The target was a pentapeptide repeat-containing protein from Cyanophyceae.

Target sequence: MNSQEVVTLYQAGKRNFSQADLPKVKLIFVRLNGANFSGANLHMANLRGADLRGVDLRGADLTGANLRNADLTAANLEGANLSHSSLSGANLTRAKLKRANLEKSILTDANLSQTNLKFANLRQSKLIGTILTGAILLGTNLNEASLLGANLTEASLVDTNLHEANLTDATMPNGKVYIEILA

Starting binder: MKKRQELDGKYMIIIFEDEDGKETTYKFNEMDDDDDDVVKLIDEDGKEFEMSDKDFYDFLRSLD

The predicted pose of the binder on its target:
Amino acid sequence: MNSQEVVTLYQAGKRNFSQADLPKVKLIFVRLNGANFSGANLHMANLRGADLRGVDLRGADLTGANLRNADLTAANLEGANLSHSSLSGANLTRAKLKRANLEKSILTDANLSQTNLKFANLRQSKLIGTILTGAILLGTNLNEASLLGANLTEASLVDTNLHEANLTDATMPNGKVYIEILA
Amino acid sequence: MKKRQELDGKYMIIIFEDEDGKETTYKFNEMDDDDDDVVKLIDEDGKEFEMSDKDFYDFLRSLD
Repeated sequence: MNSQEVVTLYQAGKRNFSQADLPKVKLIFVRLNGANFSGANLHMANLRGADLRGVDLRGADLTGANLRNADLTAANLEGANLSHSSLSGANLTRAKLKRANLEKSILTDANLSQTNLKFANLRQSKLIGTILTGAILLGTNLNEASLLGANLTEASLVDTNLHEANLTDATMPNGKVYIEILA
Repeated sequence: MKKRQELDGKYMIIIFEDEDGKETTYKFNEMDDDDDDVVKLIDEDGKEFEMSDKDFYDFLRSLD
């Protein structure tokens, strides 16, 4: 299935693309809101600027995907593999990312307000300037992640792995800016 | 005013139709993988112009 087929079928009313084989598909700025891509192969797909509001991406392979400036508001990404993906500037407000793999992903300036990141893997990710206001980070792995300038206001950090994370200039859950005291 | 989107091989084509049925067309090259957050558009006359990714997304949604 190619990009033109996806767009044509979606415009004709098709919403179920579960387990579709779409590696390296180019769907830049296309409207796919509410579609079901659960379990789909979207390895290295280009979804820059796509409208993916409320999409079902549970268990999808999005490794290496380009999601820059995509709208993933309220998307379900539970268990999805987003390792090595670019989500810079993406809107993930209220997305479900429980157990998602975001290792080495780029989330610079992304909006993750009110996300569920429980048990997600964000090891070595770039969360520079990322908005995490009200995010749930229970059991989340942020080992070696950069949170430079991130906003964690009202985020839940219970059992969150922040070993070797860079919290320079981050706003912490209590609303105060992180100050690293070097001995 | 009506809007539709079509794919033409390597382009996304955005078509606006007024009440008289006159169409205005813009093209976006899907093969443009630049990471500069800028959309490069081509009008009907072949003239290139730019807008930011966020402005273009908002523009498309205003026409839904």

Every structure and outcome described here was predicted by computation, not measured.

The first design carried D33T/V39F/R61K. Binder Asp33 had formed a salt bridge with target Lys26 and a hydrogen bond to Asn46, binder Val39 had rested on target Phe29, and binder Arg61 had paired with target Asp51. The design ranked far lower than the start, and no reliable complex was predicted. Losing the loop charge, crowding Phe29 or shortening the basic side chain could each have contributed.

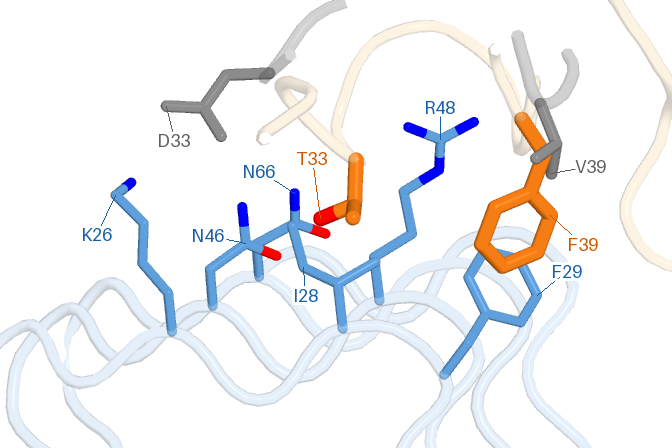
V39F and D33T, overlaid on the starting pose near target Lys26, Phe29 and Asn46, with old side chains gray, new ones orange and target residues blue. Only one of the repeated predictions is pictured each time, with dashes for its possible hydrogen bonds; the discussion ignores those that don't recur across predictions.

M31W/Y57N/R61N replaced a loop methionine that touched target Lys26, along with the helix residues that engaged target Asp51 and Asp71. These substitutions were expected to reduce affinity greatly. The binder could not be placed with confidence, though asparagines may have been too short to reach the aspartates.

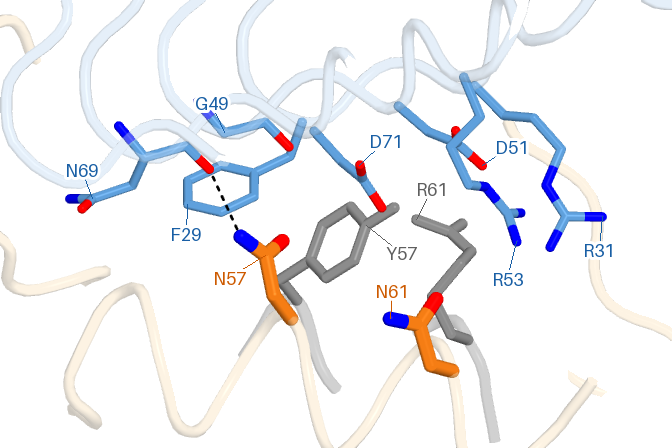
Y57N and R61N near target Asp51, Arg53 and Asp71.

Next came L7I/E30T/V39M. Binder Leu7 had lain against Ser3, Gln4 and Val7 of the target's N-terminal helix, binder Glu30 had grazed target Lys26 and Ile28, and binder Val39 had met target Phe29. The ranking was essentially unchanged, so the start remained the current lead. Each new side chain kept its predecessor's contacts, which probably explained the tolerance.

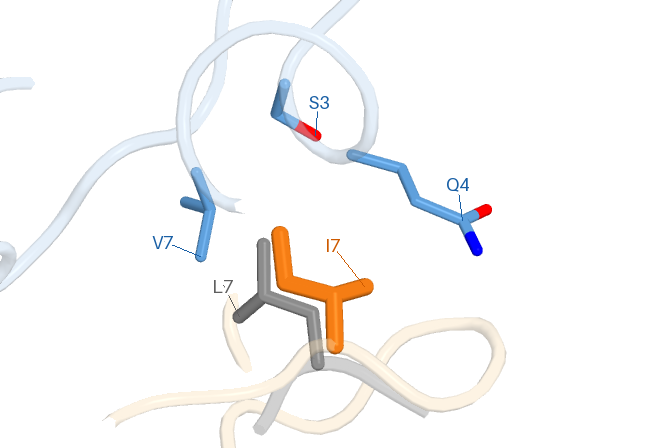
L7I beside target Ser3, Gln4 and Val7.

M31I/R61L put branched hydrophobic residues where the binder had touched target Lys26 and paired with Asp51. It ranked far lower and gave no dependable binding geometry. Leucine cannot form a salt bridge, a plausible cost, but the loop substitution could also have mattered.

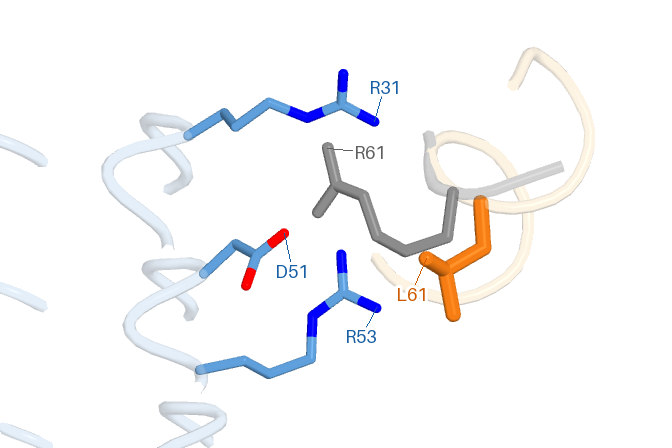
R61L near target Arg31, Asp51 and Arg53.

L7I/E30Q changed the binder's strand leucine on the target helix and its loop glutamate at the edge of target Lys26 and Ile28. The pair was expected to enhance affinity greatly, and this design became the current lead. Binder Ile7 stayed on target Gln4 and Val7, while binder Gln30 settled against target Lys26 and Ile28 and hydrogen-bonded to the backbone of Leu27 and Ile28. Unlike glutamate, glutamine can donate hydrogen bonds to backbone carbonyls. That offered a likely explanation, although neither substitution was tested alone.

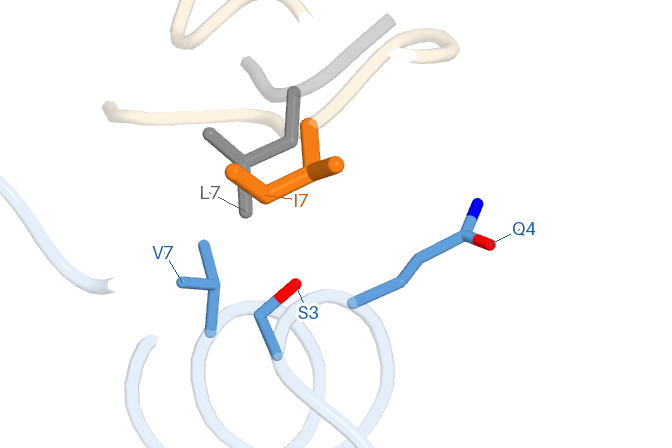
L7I with Ser3, Gln4 and Val7 of the target helix.

Q30Y/D33N/V38I altered that glutamine and binder Asp33, which now bonded to target Asn46, Asn66 and Arg48, plus binder Val38, whose backbone held target Arg48. The design ranked lower. Binder Tyr30 shifted to target Val7 and Val30, retaining a main-chain bond to Ile28, and binder Asn33 merely leaned on target Lys26. The backbone bond at binder position 38 survived, so the polar contacts lost from the loop seemed the likelier cause.

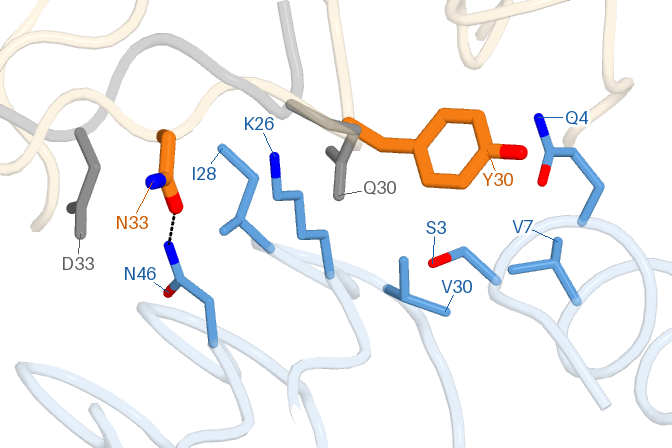
Q30Y and D33N among target Val7, Lys26, Ile28, Val30 and Asn46.

Q5I/D37N/R61S followed. Binder Gln5 had touched target Val7 and Arg31 and bonded to the latter's backbone, while binder Asp37 and Arg61 had paired with target Arg68 and Asp51, respectively. A large reduction in affinity was expected. Binder Ile5 kept only its backbone bond to target Gln11, binder Asn37 hydrogen-bonded to target Arg68 and Asn69 without a salt bridge, and binder Ser61 hardly reached the target. The losses probably added up.

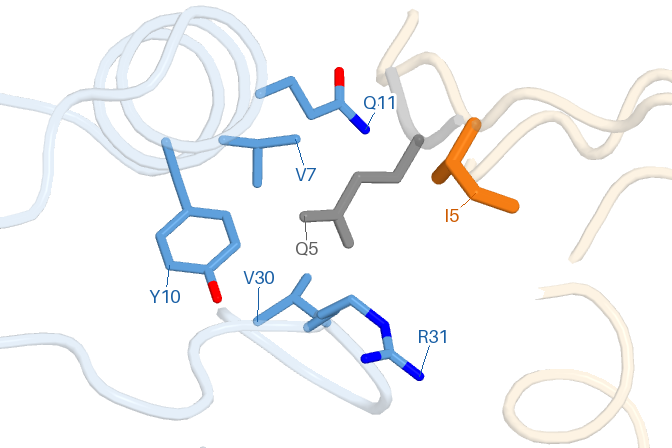
Q5I near target Val7, Gln11 and Arg31.

Y57F/D64L removed a binder hydroxyl directed at target Asp51 and Asp71, and a terminal aspartate that paired with target Arg53 despite lying near Asp51. This design ranked lower than the current lead. Binder Phe57 still touched target Asp71 but made no hydrogen bonds, and binder Leu64 found no lasting partner. This charged patch apparently preferred polar groups.

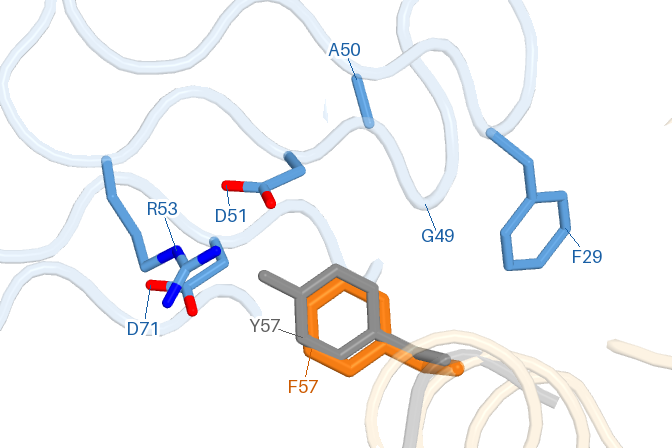
Y57F near target Asp51, Arg53 and Asp71.

In K3L/V39I/F56L, the old lysine had sat near the like charge of target Arg31, and the other two residues had lain on target Phe29. The design ranked higher and became the current lead. Binder Leu3 rested against target Arg31 and bonded to it through the backbone. Binder Ile39 and Leu56 both kept target Phe29, with Ile39 also reaching target Arg48. Relief of repulsion and broader packing may both have helped.

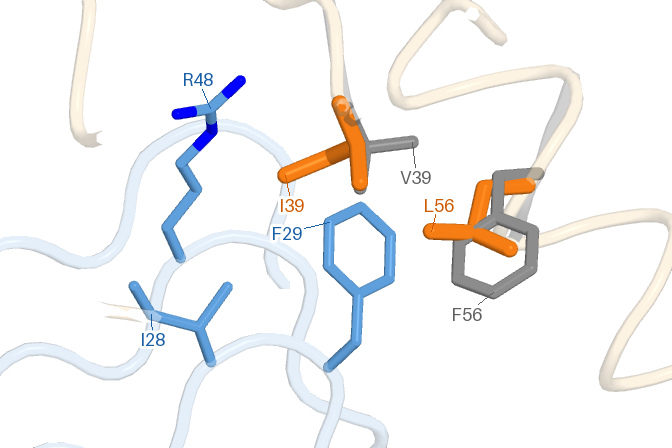
V39I and F56L around target Ile28, Phe29 and Arg48.

R4Q/E6D/R61E changed two strand residues that skimmed target Gln11 and Val7, together with binder Arg61, now paired with target Asp71. It was expected to reduce affinity sharply, and no trustworthy pose emerged. A glutamate facing the target's aspartates would plausibly have been repelled.

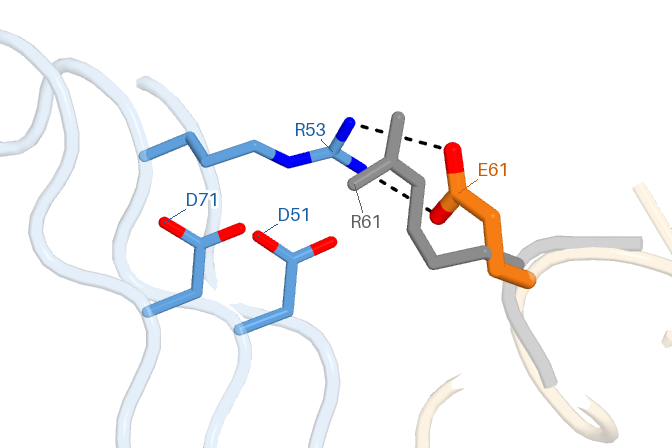
R61E near target Asp51, Arg53 and Asp71.

Before M31D/D35E/L63A, binder Met31 had lain against target Lys26, binder Asp35 had brushed target Arg68, and binder Leu63 had lacked a steady partner. The substitutions were expected to enhance affinity, and all were carried forward. Binder Asp31 formed a salt bridge with target Lys26, while the other two stayed peripheral. The charge pair was the most visible explanation, though it was not isolated, and binder Leu3 lost its backbone bond.

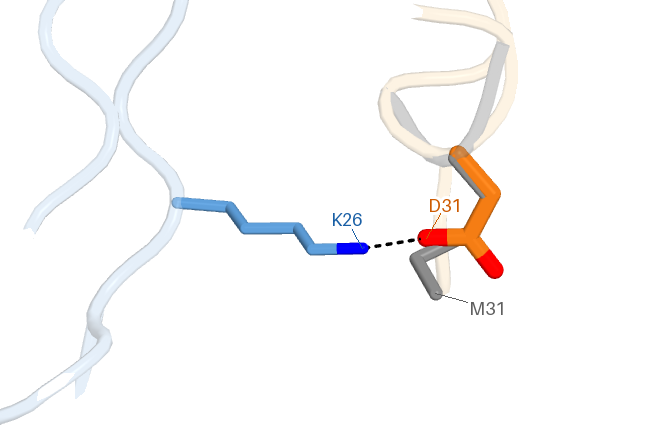
M31D beside target Lys26.

F28Q/Y57D exchanged two binder aromatics, the first from against target Ile28 and Phe29 and the second from against target Asp51 and Asp71. The result ranked far lower, with its placement uncertain. Glutamine presumably covered the hydrophobic patch poorly, and aspartate would have brought negative charge to an acidic site.

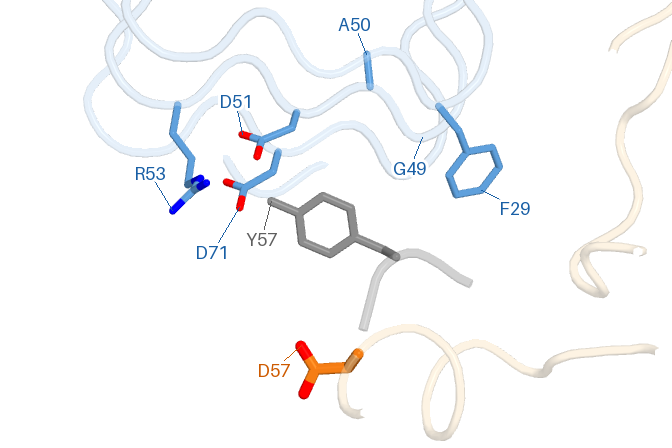
Y57D, overlaid on the current lead's pose near target Asp51 and Asp71.

L3K/Q5K/E35D involved binder Leu3 on target Arg31, binder Gln5 on the backbone of target Phe29 and Arg31, and binder Glu35 at the fringe of target Arg68. Predicted affinity fell steeply. Binder Lys3 made no stable contact, Lys5 retained only its backbone bond to target Gln11, and binder Asp35 remained marginal. Positive charges near target Arg31 and the loss of the glutamine amide were the probable causes.

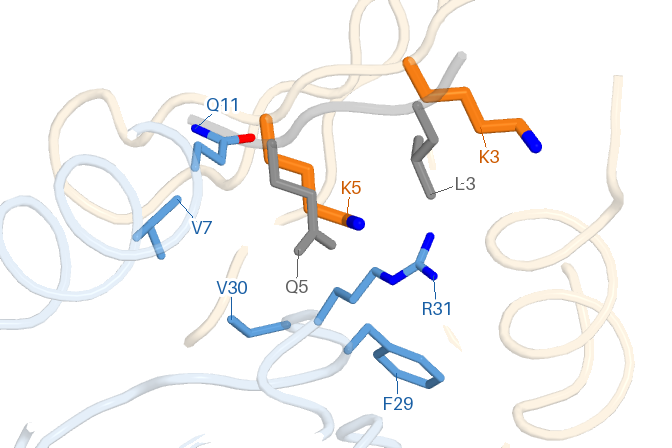
Q5K and L3K near target Gln11, Phe29 and Arg31.

D34E/L56F lengthened a binder loop residue whose backbone bonded to target Arg48 and Arg68, and restored phenylalanine where leucine had met target Phe29. The design ranked about level and was not adopted. Binder Phe56 kept that packing, but binder Glu34 only grazed target Arg48. A hydrogen bond regained between binder Tyr57 and target Asp51 may have offset the looser loop.

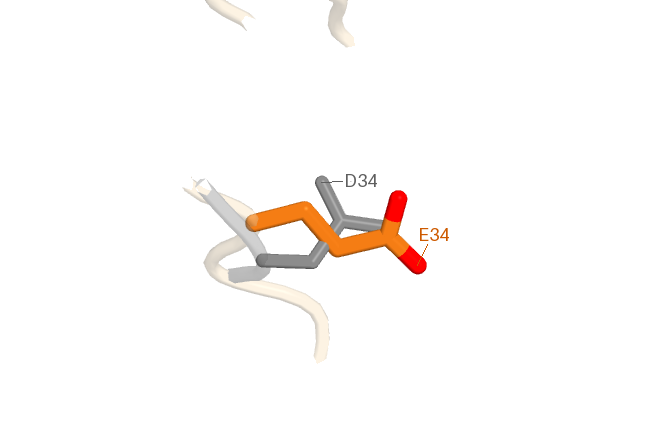
D34E, with no target residue close enough to be drawn.

D34N/V38K changed two binder residues that used their backbones to hold target Arg48 and, for the first, Arg68. Little change in affinity was expected, and the current lead stood. Those bonds all persisted, suggesting that side-chain charge mattered little here.

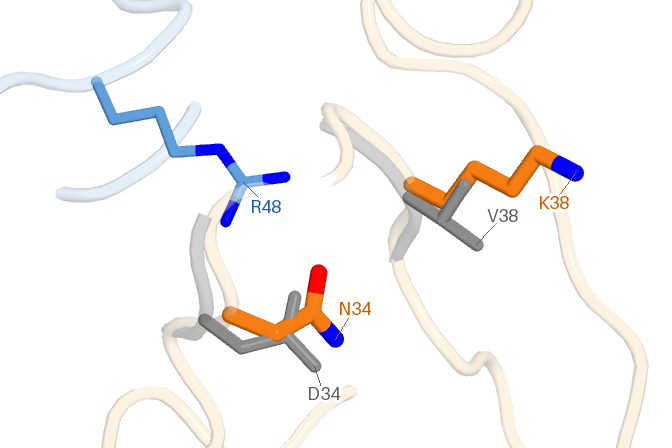
D34N and V38K beside target Arg48.

The best design overall was therefore K3L/L7I/E30Q/M31D/D35E/V39I/F56L/L63A, which ranked far higher than the start and had a confidently predicted interface.

Final binder: MKLRQEIDGKYMIIIFEDEDGKETTYKFNQDDDDEDDVIKLIDEDGKEFEMSDKDLYDFLRSAD

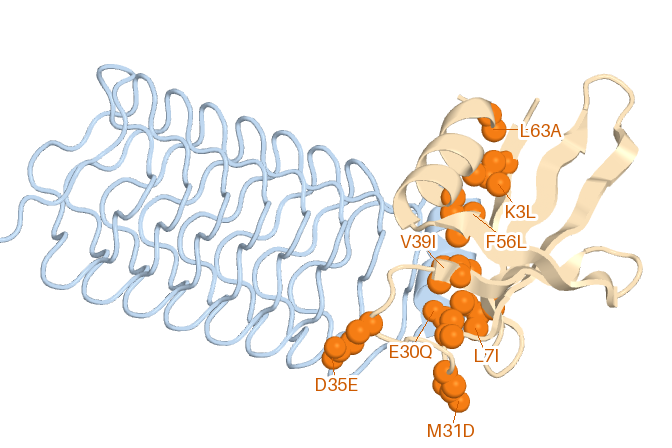
The final complex, with the target pale blue, the binder pale orange and side chains that differ from the start as orange spheres.

Overall, the predictions favored hydrophobic cover for target Ile28, Phe29 and Val30, supplied by binder Met12, Phe28, Ile39, Leu56 and Leu60, with binder Ile7 on the target helix. Around this core they favored glutamines at binder positions 5 and 30 to bond with the target backbone, and an uncharged residue at position 3. Binder aspartates at 31, 33, 37 and 53 complemented the basic patch of target Lys26, Arg48 and Arg68, while binder Tyr57, Arg61 and Asp64 faced the mixed charges around target Asp51, Arg53 and Asp71.

The changes to avoid, all inferred from combined substitutions, were lysines near target Arg31 and the loss of binder Gln5, Phe28, Gln30, Asp33 or Tyr57. Every design that replaced binder Arg61 also ranked far lower, although its final contacts, which lacked a salt bridge, did not explain that pattern. Binder positions 34 and 38, which bonded through the backbone, appeared more tolerant.